# Fitting an antibody to Lysobacter nitrile hydratase

A lone tryptophan sits in the oily tail of this Lysobacter nitrile hydratase sequence, which may be just one domain of the protein. Nearby helices and loops complete the site for our binder, an antibody Fv.

Target: MANQSQTLALLKGLAEDDALRARMETDPVATLAEFGFVVDPSIAPERVSLPSKEHLRENADKFARQLEATSGWIIFCR

Starting antibody: VH: EVQLVQSGAEVKKPGESLKISCKGSGYSFTLFRIGWVRQMPGKGLEWMGFIDPKDSDTNYAPSFQGQVTISADKSISTAYLQWSSLKASDTAMYYCARIMTFLFFEALDSWGQGTLVTVSS VL: DIQMTQSPSSLSASVGDRVTITCRASQSIDKELAWYQQKPGKAPKLLIYAASTLQSGVPSRFSGSGSGTDFTLTISSLQPEDFATYYCQQSFDLPWTFGQGTKVEIK

Predicted structure:
Amino acid sequence: MANQSQTLALLKGLAEDDALRARMETDPVATLAEFGFVVDPSIAPERVSLPSKEHLRENADKFARQLEATSGWIIFCR
Amino acid sequence: EVQLVQSGAEVKKPGESLKISCKGSGYSFTLFRIGWVRQMPGKGLEWMGFIDPKDSDTNYAPSFQGQVTISADKSISTAYLQWSSLKASDTAMYYCARIMTFLFFEALDSWGQGTLVTVSS
Amino acid sequence: DIQMTQSPSSLSASVGDRVTITCRASQSIDKELAWYQQKPGKAPKLLIYAASTLQSGVPSRFSGSGSGTDFTLTISSLQPEDFATYYCQQSFDLPWTFGQGTKVEIK
């Protein structure tokens, strides 16, 4: 399970690092695991869409709460 | 298979109380929030709010704050919508829906069949 | 609150037609938009989320596009089962809001 520090590191990385964004978009399961998010590969999508860097920066608190919320992630972490 | 099964249609008079239910199955109930959506006869969809069944954290759209109560009993995988005193203007179809959140995006990915509530003298 | 305005309110089309429905947000919502289909007497059904991501089990003739304030749902070749009302919905900010709906009718 990701902690708050790992969540903030992921959000910062996705707002700043094009290489991380590209990896996240094409291999979300492996990329999320780098930040402590363990997702079930049998139900996780193979590719994901990301918000713009600006949107991530402007809404960091919202997205941190979404990443830490139980919806969908706890299934993936268990 | 994910399913949300709602309680049956209700015919009520103004001033009566009502509690309708939404039972989730086929998934881990406490891992997903449940939203409620109103559809008045012949009208569009209106967001009412949601509950997180894990800790009963709730959020209400401003026009529904104080007008309804959203609750859940996670031991039986059921969410509720209730009125303490119904008005004729509460006549509508009410849907529950599961809120799926994956990373940065959310959607209502599974819907109950709806509960028709009719309030008339 | 973020207002979602759909256009047109209704349209008539024939089987095989390309149908385009638009949704405009009163402020930027980035890609936080979903599309739903509702048939008479039935619950809505999720078609598209994140503006352009097709929900599992939804036919590929449905597609979504846009970001920011302007979004489009396209049905590339209308089928008999596609006559329904379509709603957009933003999840950018609470309260979440729906567009007023677009009814697609048989010509």

Every structure and binding outcome here is computed rather than measured. Binder residues carry HC or LC for heavy or light chain, numbered sequentially along each; unlabelled residues are the target's. Each step edits the best design so far, called the reference.

## The heavy-chain loops

Step 1 makes the swaps HC L103Q/F104Y. According to the prediction, this variant binds far worse than the reference. In the starting design's third heavy-chain loop, HC Leu103 rests against Leu32, Val48 and Leu67, while HC Phe104 nestles among Leu11, Leu14, Leu50, Pro51, Leu56, Phe63 and Leu67. The variant cannot be placed reliably, plausibly because an amide and a hydroxyl are costly to bury in such oily surroundings.

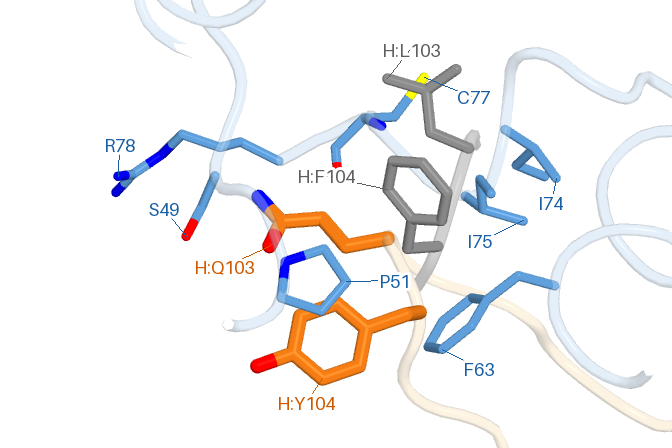
HC L103Q/F104Y near Pro51, Phe63 and Ile75, with old side chains gray, new ones orange and target residues blue. These views use one predicted model apiece and draw its polar contacts as dashes; a bond that most other predictions lack is treated as absent in the text.

Step 2 tries HC D52K/M100R. Once these swaps are in, the antibody is predicted to bind more tightly, and it becomes the reference. Neither old residue has a steady partner. Now HC Lys52 grazes Ala69, HC Arg100 hydrogen-bonds to the Ile43 backbone, and HC Leu103 picks up Met24, although HC Phe102 loses Val48. Arginine's long reach and hydrogen-bond donors may help, but either swap could be responsible.

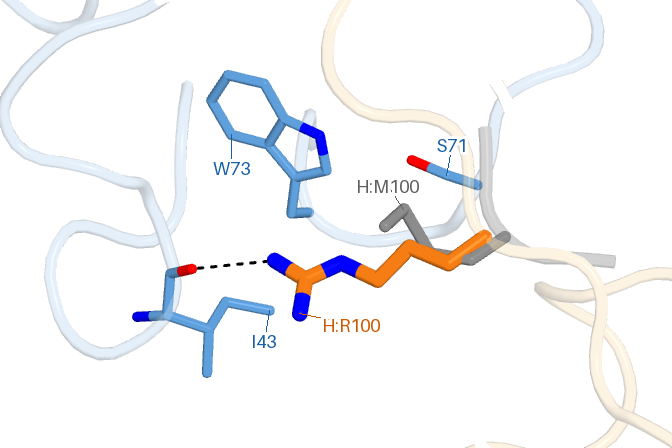
HC M100R with Ile43, Ser71 and Trp73.

Step 3 brings HC L31N/F104H, which would seem to leave predicted affinity far lower. HC Leu31 only brushes Ser71 in the reference, whereas HC Phe104 fills its hydrophobic pocket. No trustworthy arrangement emerges for the variant. Suspicion falls on histidine, whose ring is smaller and more polar than phenylalanine's.

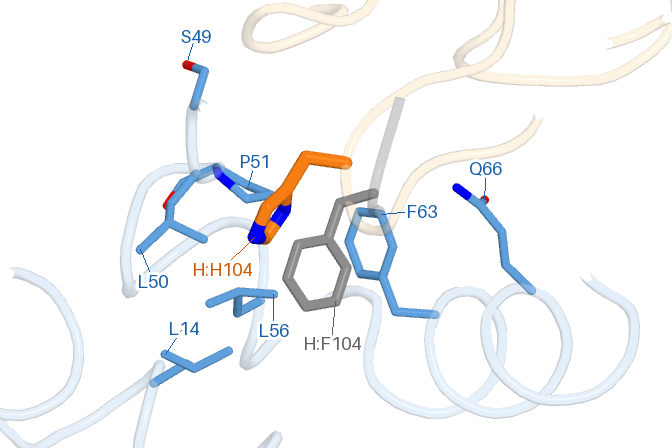
HC F104H laid onto the reference pose, among Leu14, Leu50, Leu56 and Phe63.

In step 4, HC F104E with LC D30E appears to impair modelled binding severely. The first swap sends a charge toward that same pocket. The second lengthens LC Asp30, which lies against Pro51 and His55 and hydrogen-bonds to Ser52. The new complex is too uncertain to read, but burying a carboxylate among leucines is the likelier problem.

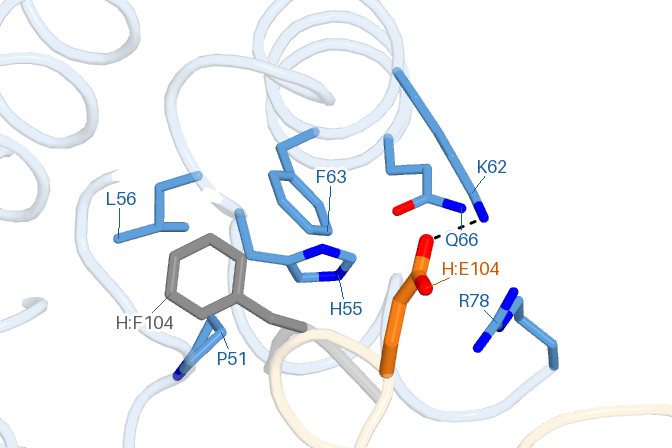
HC F104E with Pro51, Leu56, Lys62 and Phe63.

Here's the takeaway for step 5, HC L103I with LC D30N: predicted binding deteriorates sharply. HC Ile103 keeps Leu32 but trades Met24 and Val48 for Leu67, with its backbone bonding to Gln66 and Thr70. LC Asn30 loses the bonds to Ser52, and its neighbours lose theirs to Leu50 and His55. Even modest changes in branching and charge can apparently rearrange an interface.

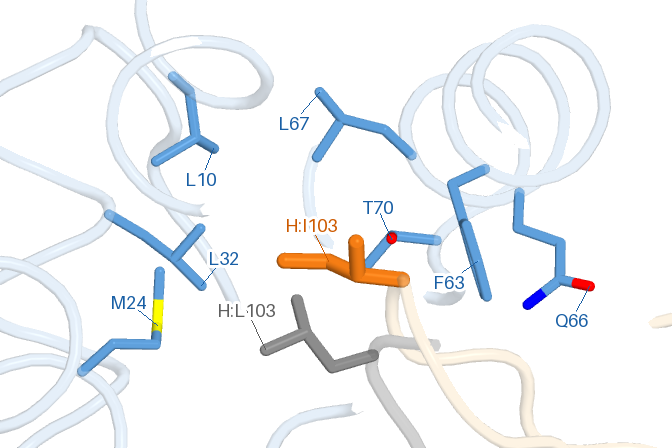
HC L103I among Met24, Leu32, Gln66 and Leu67.

## The target's tail

Step 6 pairs HC F32G/T101N. When introduced into this binder, they have little effect on predicted binding, and the reference stays. HC Gly32 gives up the old ring's contact with Gly72. HC Asn101 meets Ile75, replacing threonine's contact with Gln66 and backbone bond to Trp73, while HC Lys52 gains a bond to the Ala69 backbone. The gains and losses may simply cancel.

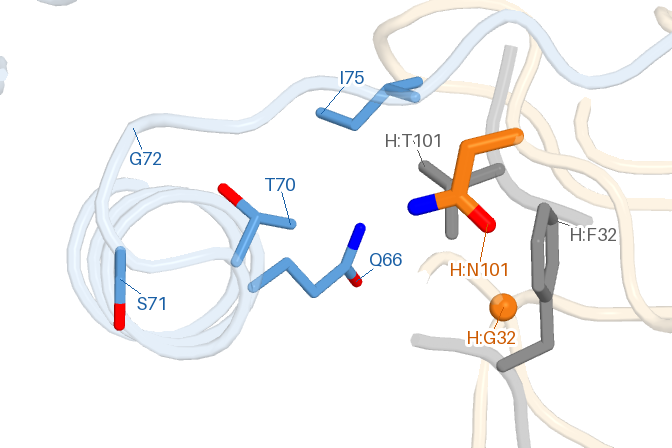
HC F32G/T101N with Gln66, Gly72 and Ile75.

Step 7 revisits those positions with HC F32P/T101L. The prediction has this variant binding better than the reference, so both swaps carry forward. The antibody shifts: HC Pro32 meets Cys77 instead of Gly72, and HC Leu101 skims Gln66, Thr70 and the tail. HC Leu31 gains Ile74 and HC Leu103 gains Ile75 and Phe76, though LC Asp30 loses Pro51. The benefit may come from this broader hydrophobic fit against the tail.

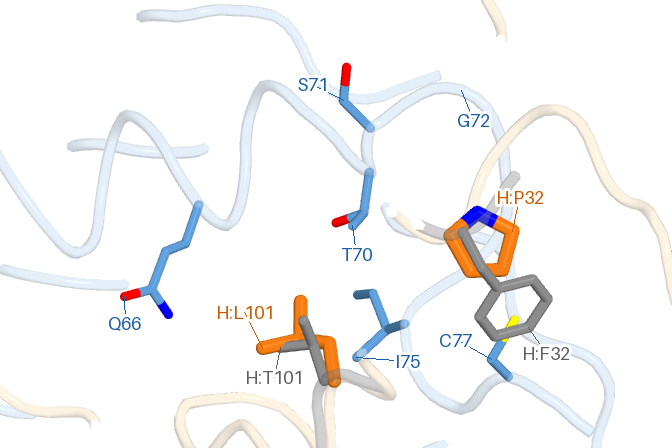
HC F32P/T101L with Gly72, Ile75 and Cys77.

## The pocket and its rim

Step 8 combines HC L31I with LC D30F. With both in place, the antibody is expected to bind more loosely. HC Ile31 loses Ile74 and only grazes Trp73. LC Phe30 lies against Glu54 and His55 but cannot make aspartate's hydrogen bond to Ser52, and LC Lys31 loses its bond to Leu50. Extra bulk seems a poor substitute for these polar links.

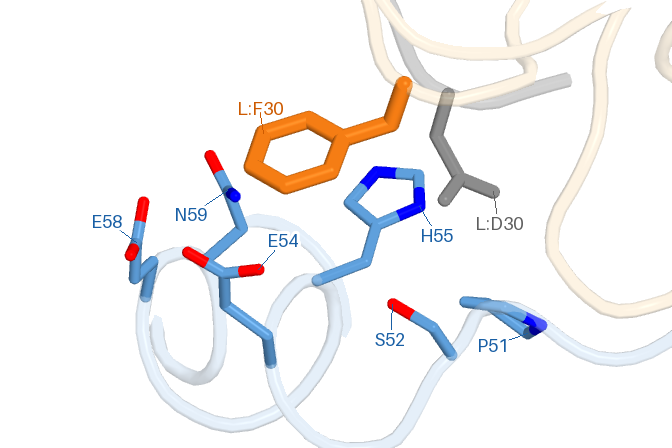
LC D30F beside Ser52, Glu54 and His55.

It would seem that step 9, HC F104M with LC I29V, leaves computed affinity much lower. HC Met104 retains Leu14, Pro51, Leu56 and Phe63 but misses Leu11, Leu50 and Leu67. LC Val29 loses only a faint touch on His55. This suggests that oiliness is not enough, and that the pocket needs the breadth of a ring.

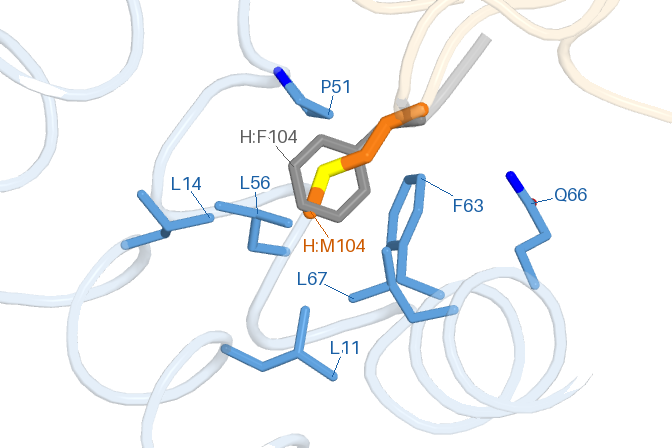
HC F104M among Leu11, Leu14, Leu56 and Phe63.

In step 10, HC F105Y with LC K31G appears to weaken predicted binding. HC Phe105 covers Ser49, Leu50 and Pro51, whereas tyrosine misses Leu50. Glycine removes the bond from LC Lys31 to the Leu50 backbone. Both swaps let go of the same target residue, so either could account for the decline.

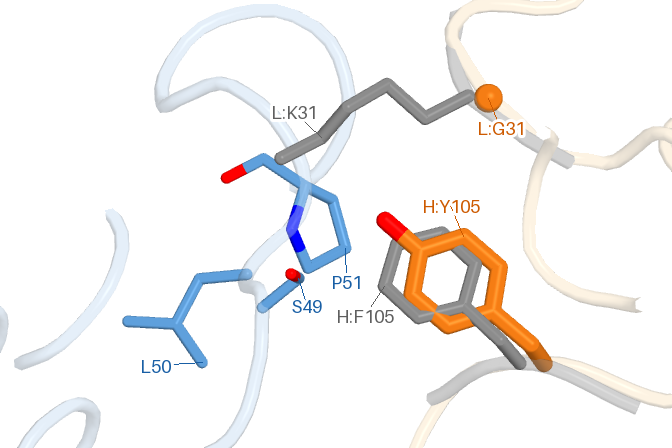
HC F105Y and LC K31G along Ser49, Leu50 and Pro51.

The takeaway for step 11, HC R100F with LC E32L, is that modelled binding deteriorates. HC Arg100 lies against Cys77 in this reference, while phenylalanine merely brushes Trp73. Replacing LC Glu32 removes a hydrogen bond to His55 and a salt bridge with Lys62, leaving faint contacts with Pro51 and Phe63. The antibody shifts, and gains at HC Phe102 and HC Glu106 apparently cannot repay the lost polar links and tail contacts.

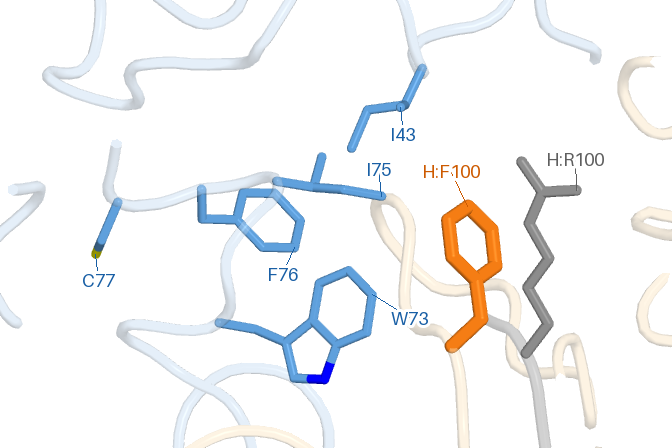
HC R100F with Trp73, Phe76 and Cys77.

When introduced in step 12, HC L103F and LC D30G impair predicted binding. HC Phe103 keeps all of leucine's partners and adds Leu50, so its contacts do not explain the drop. LC Gly30 loses the Ser52 bond and hardly reaches His55. That loss is the more visible explanation, though the larger ring could also strain the fit.

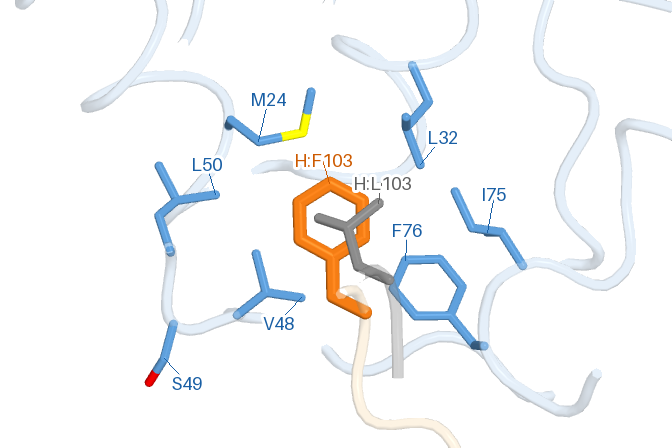
HC L103F among Met24, Leu32, Val48, Leu50 and Phe76.

Step 13 makes HC L31V/F105G. According to the prediction, the variant binds far worse than the reference. Valine shortens the side chain touching Ile74, and glycine removes the ring covering Ser49 through Pro51. There is no dependable complex to inspect, but losing that ring while making the loop more flexible is a plausible cause.

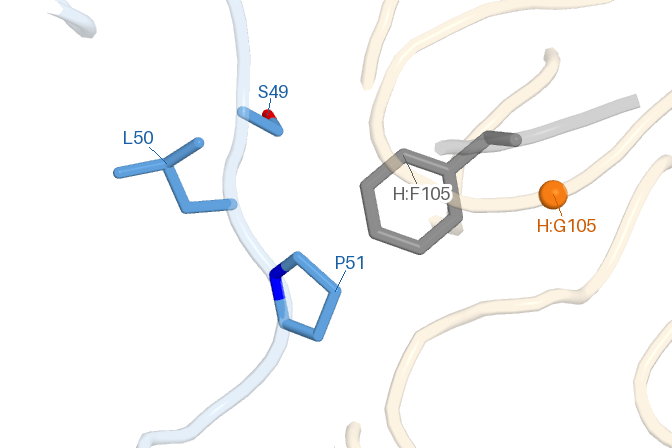
HC F105G laid onto the reference pose, beside Ser49, Leu50 and Pro51.

## The helical face around Lys62

Step 14 joins HC K52M with LC F92T. Once they are made, the antibody is predicted to bind more tightly, giving a new reference. HC Met52 rests on Ala69, where lysine bonded to the backbone. LC Thr92 gives up the ring's contacts with His55 and Asn59 but keeps its backbone bond to Lys62. Meanwhile LC Asp30 regains Pro51, LC Glu32 reaches Phe63, and the LC Ser91 backbone bonds to Lys62. The smaller threonine may let its neighbours settle closer, though methionine could contribute too.

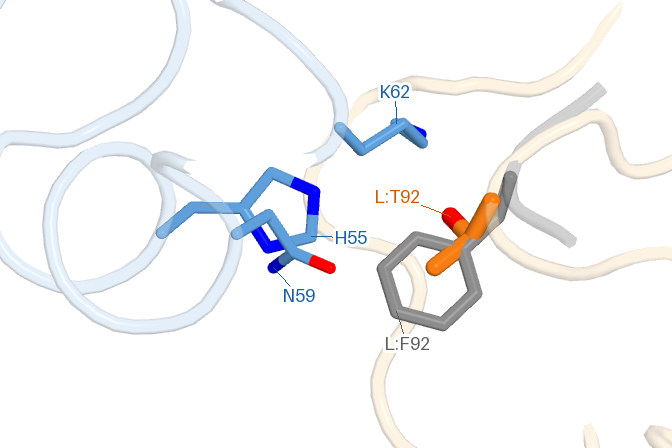
LC F92T beside His55, Asn59 and Lys62.

Step 15, HC L101I with LC E32N, would seem to leave predicted affinity far lower. Leucine and isoleucine both make only glancing contacts at HC 101. The shorter, neutral LC Asn32, however, loses the Lys62 salt bridge, the His55 bond and the Phe63 contact. Backbone bonds at Ser52 and Cys77 also disappear. Together with step 11, this points to glutamate's charge and reach, without isolating them.

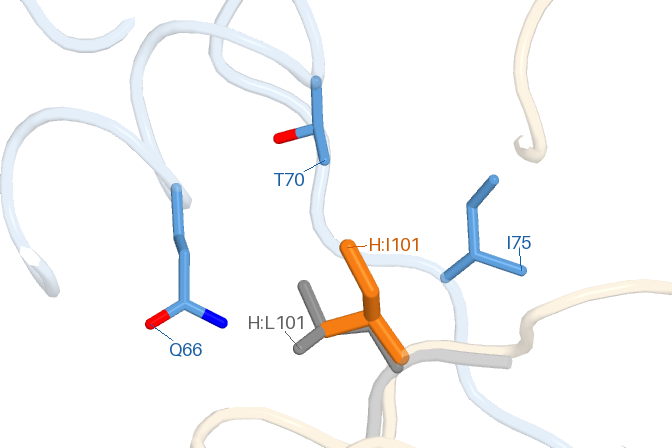
HC L101I with Gln66, Thr70 and Ile75.

In step 16, HC L31I with LC T92F appears to impair computed binding. HC Ile31 holds Ile74 but loses Trp73. The restored LC Phe92 recovers His55, while the neighbouring light-chain gains of step 14 vanish. That supports the crowding idea, although HC L31I also features in the decline at step 8 and may share the blame.

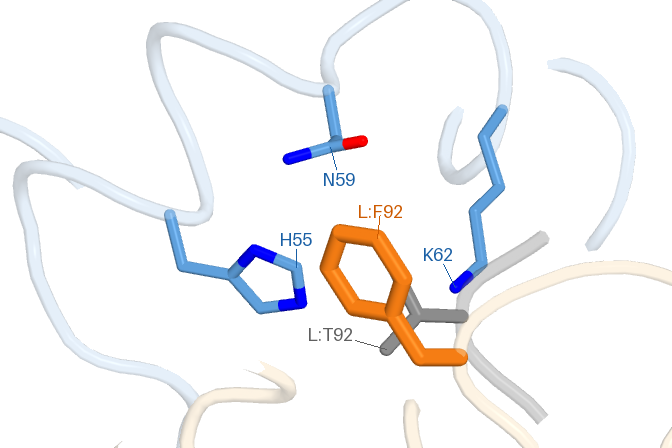
LC T92F beside His55, Asn59 and Lys62.

## The whole interface

The best design comes from step 14 and carries HC F32P/D52M/M100R/T101L with LC F92T. It is predicted to bind far better than the start, with a confidently modelled interface.

Final antibody: VH: EVQLVQSGAEVKKPGESLKISCKGSGYSFTLPRIGWVRQMPGKGLEWMGFIMPKDSDTNYAPSFQGQVTISADKSISTAYLQWSSLKASDTAMYYCARIRLFLFFEALDSWGQGTLVTVSS VL: DIQMTQSPSSLSASVGDRVTITCRASQSIDKELAWYQQKPGKAPKLLIYAASTLQSGVPSRFSGSGSGTDFTLTISSLQPEDFATYYCQQSTDLPWTFGQGTKVEIK

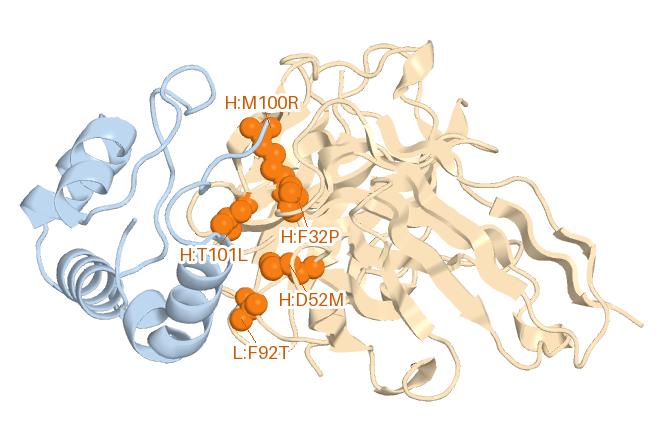
The final complex, with the target pale blue, the binder pale orange and side chains that differ from the start as orange spheres.

Because the swaps come in pairs, preferences at single positions remain inferences. The predictions favor a hydrophobic core: HC Leu103 reaching Met24, Leu32, Val48 and the tail, HC Phe104 filling the leucine-lined pocket, and HC Phe105 covering Ser49 through Pro51. Every variant that alters this trio fares worse, even with conservative swaps.

Along the rim, they favor polar partners: LC Asp30 for Ser52, LC Lys31 for the Leu50 backbone, and LC Glu32 for His55 and Lys62, with a compact threonine at LC 92. Toward the tail, they favor HC Leu31 against Trp73 and Ile74, HC Pro32 together with HC Leu101, HC Arg100 at Cys77, and HC Met52 on Ala69. The changes to avoid are polar or smaller side chains in the core, and swaps that strip the rim of its hydrogen bonds and salt bridge.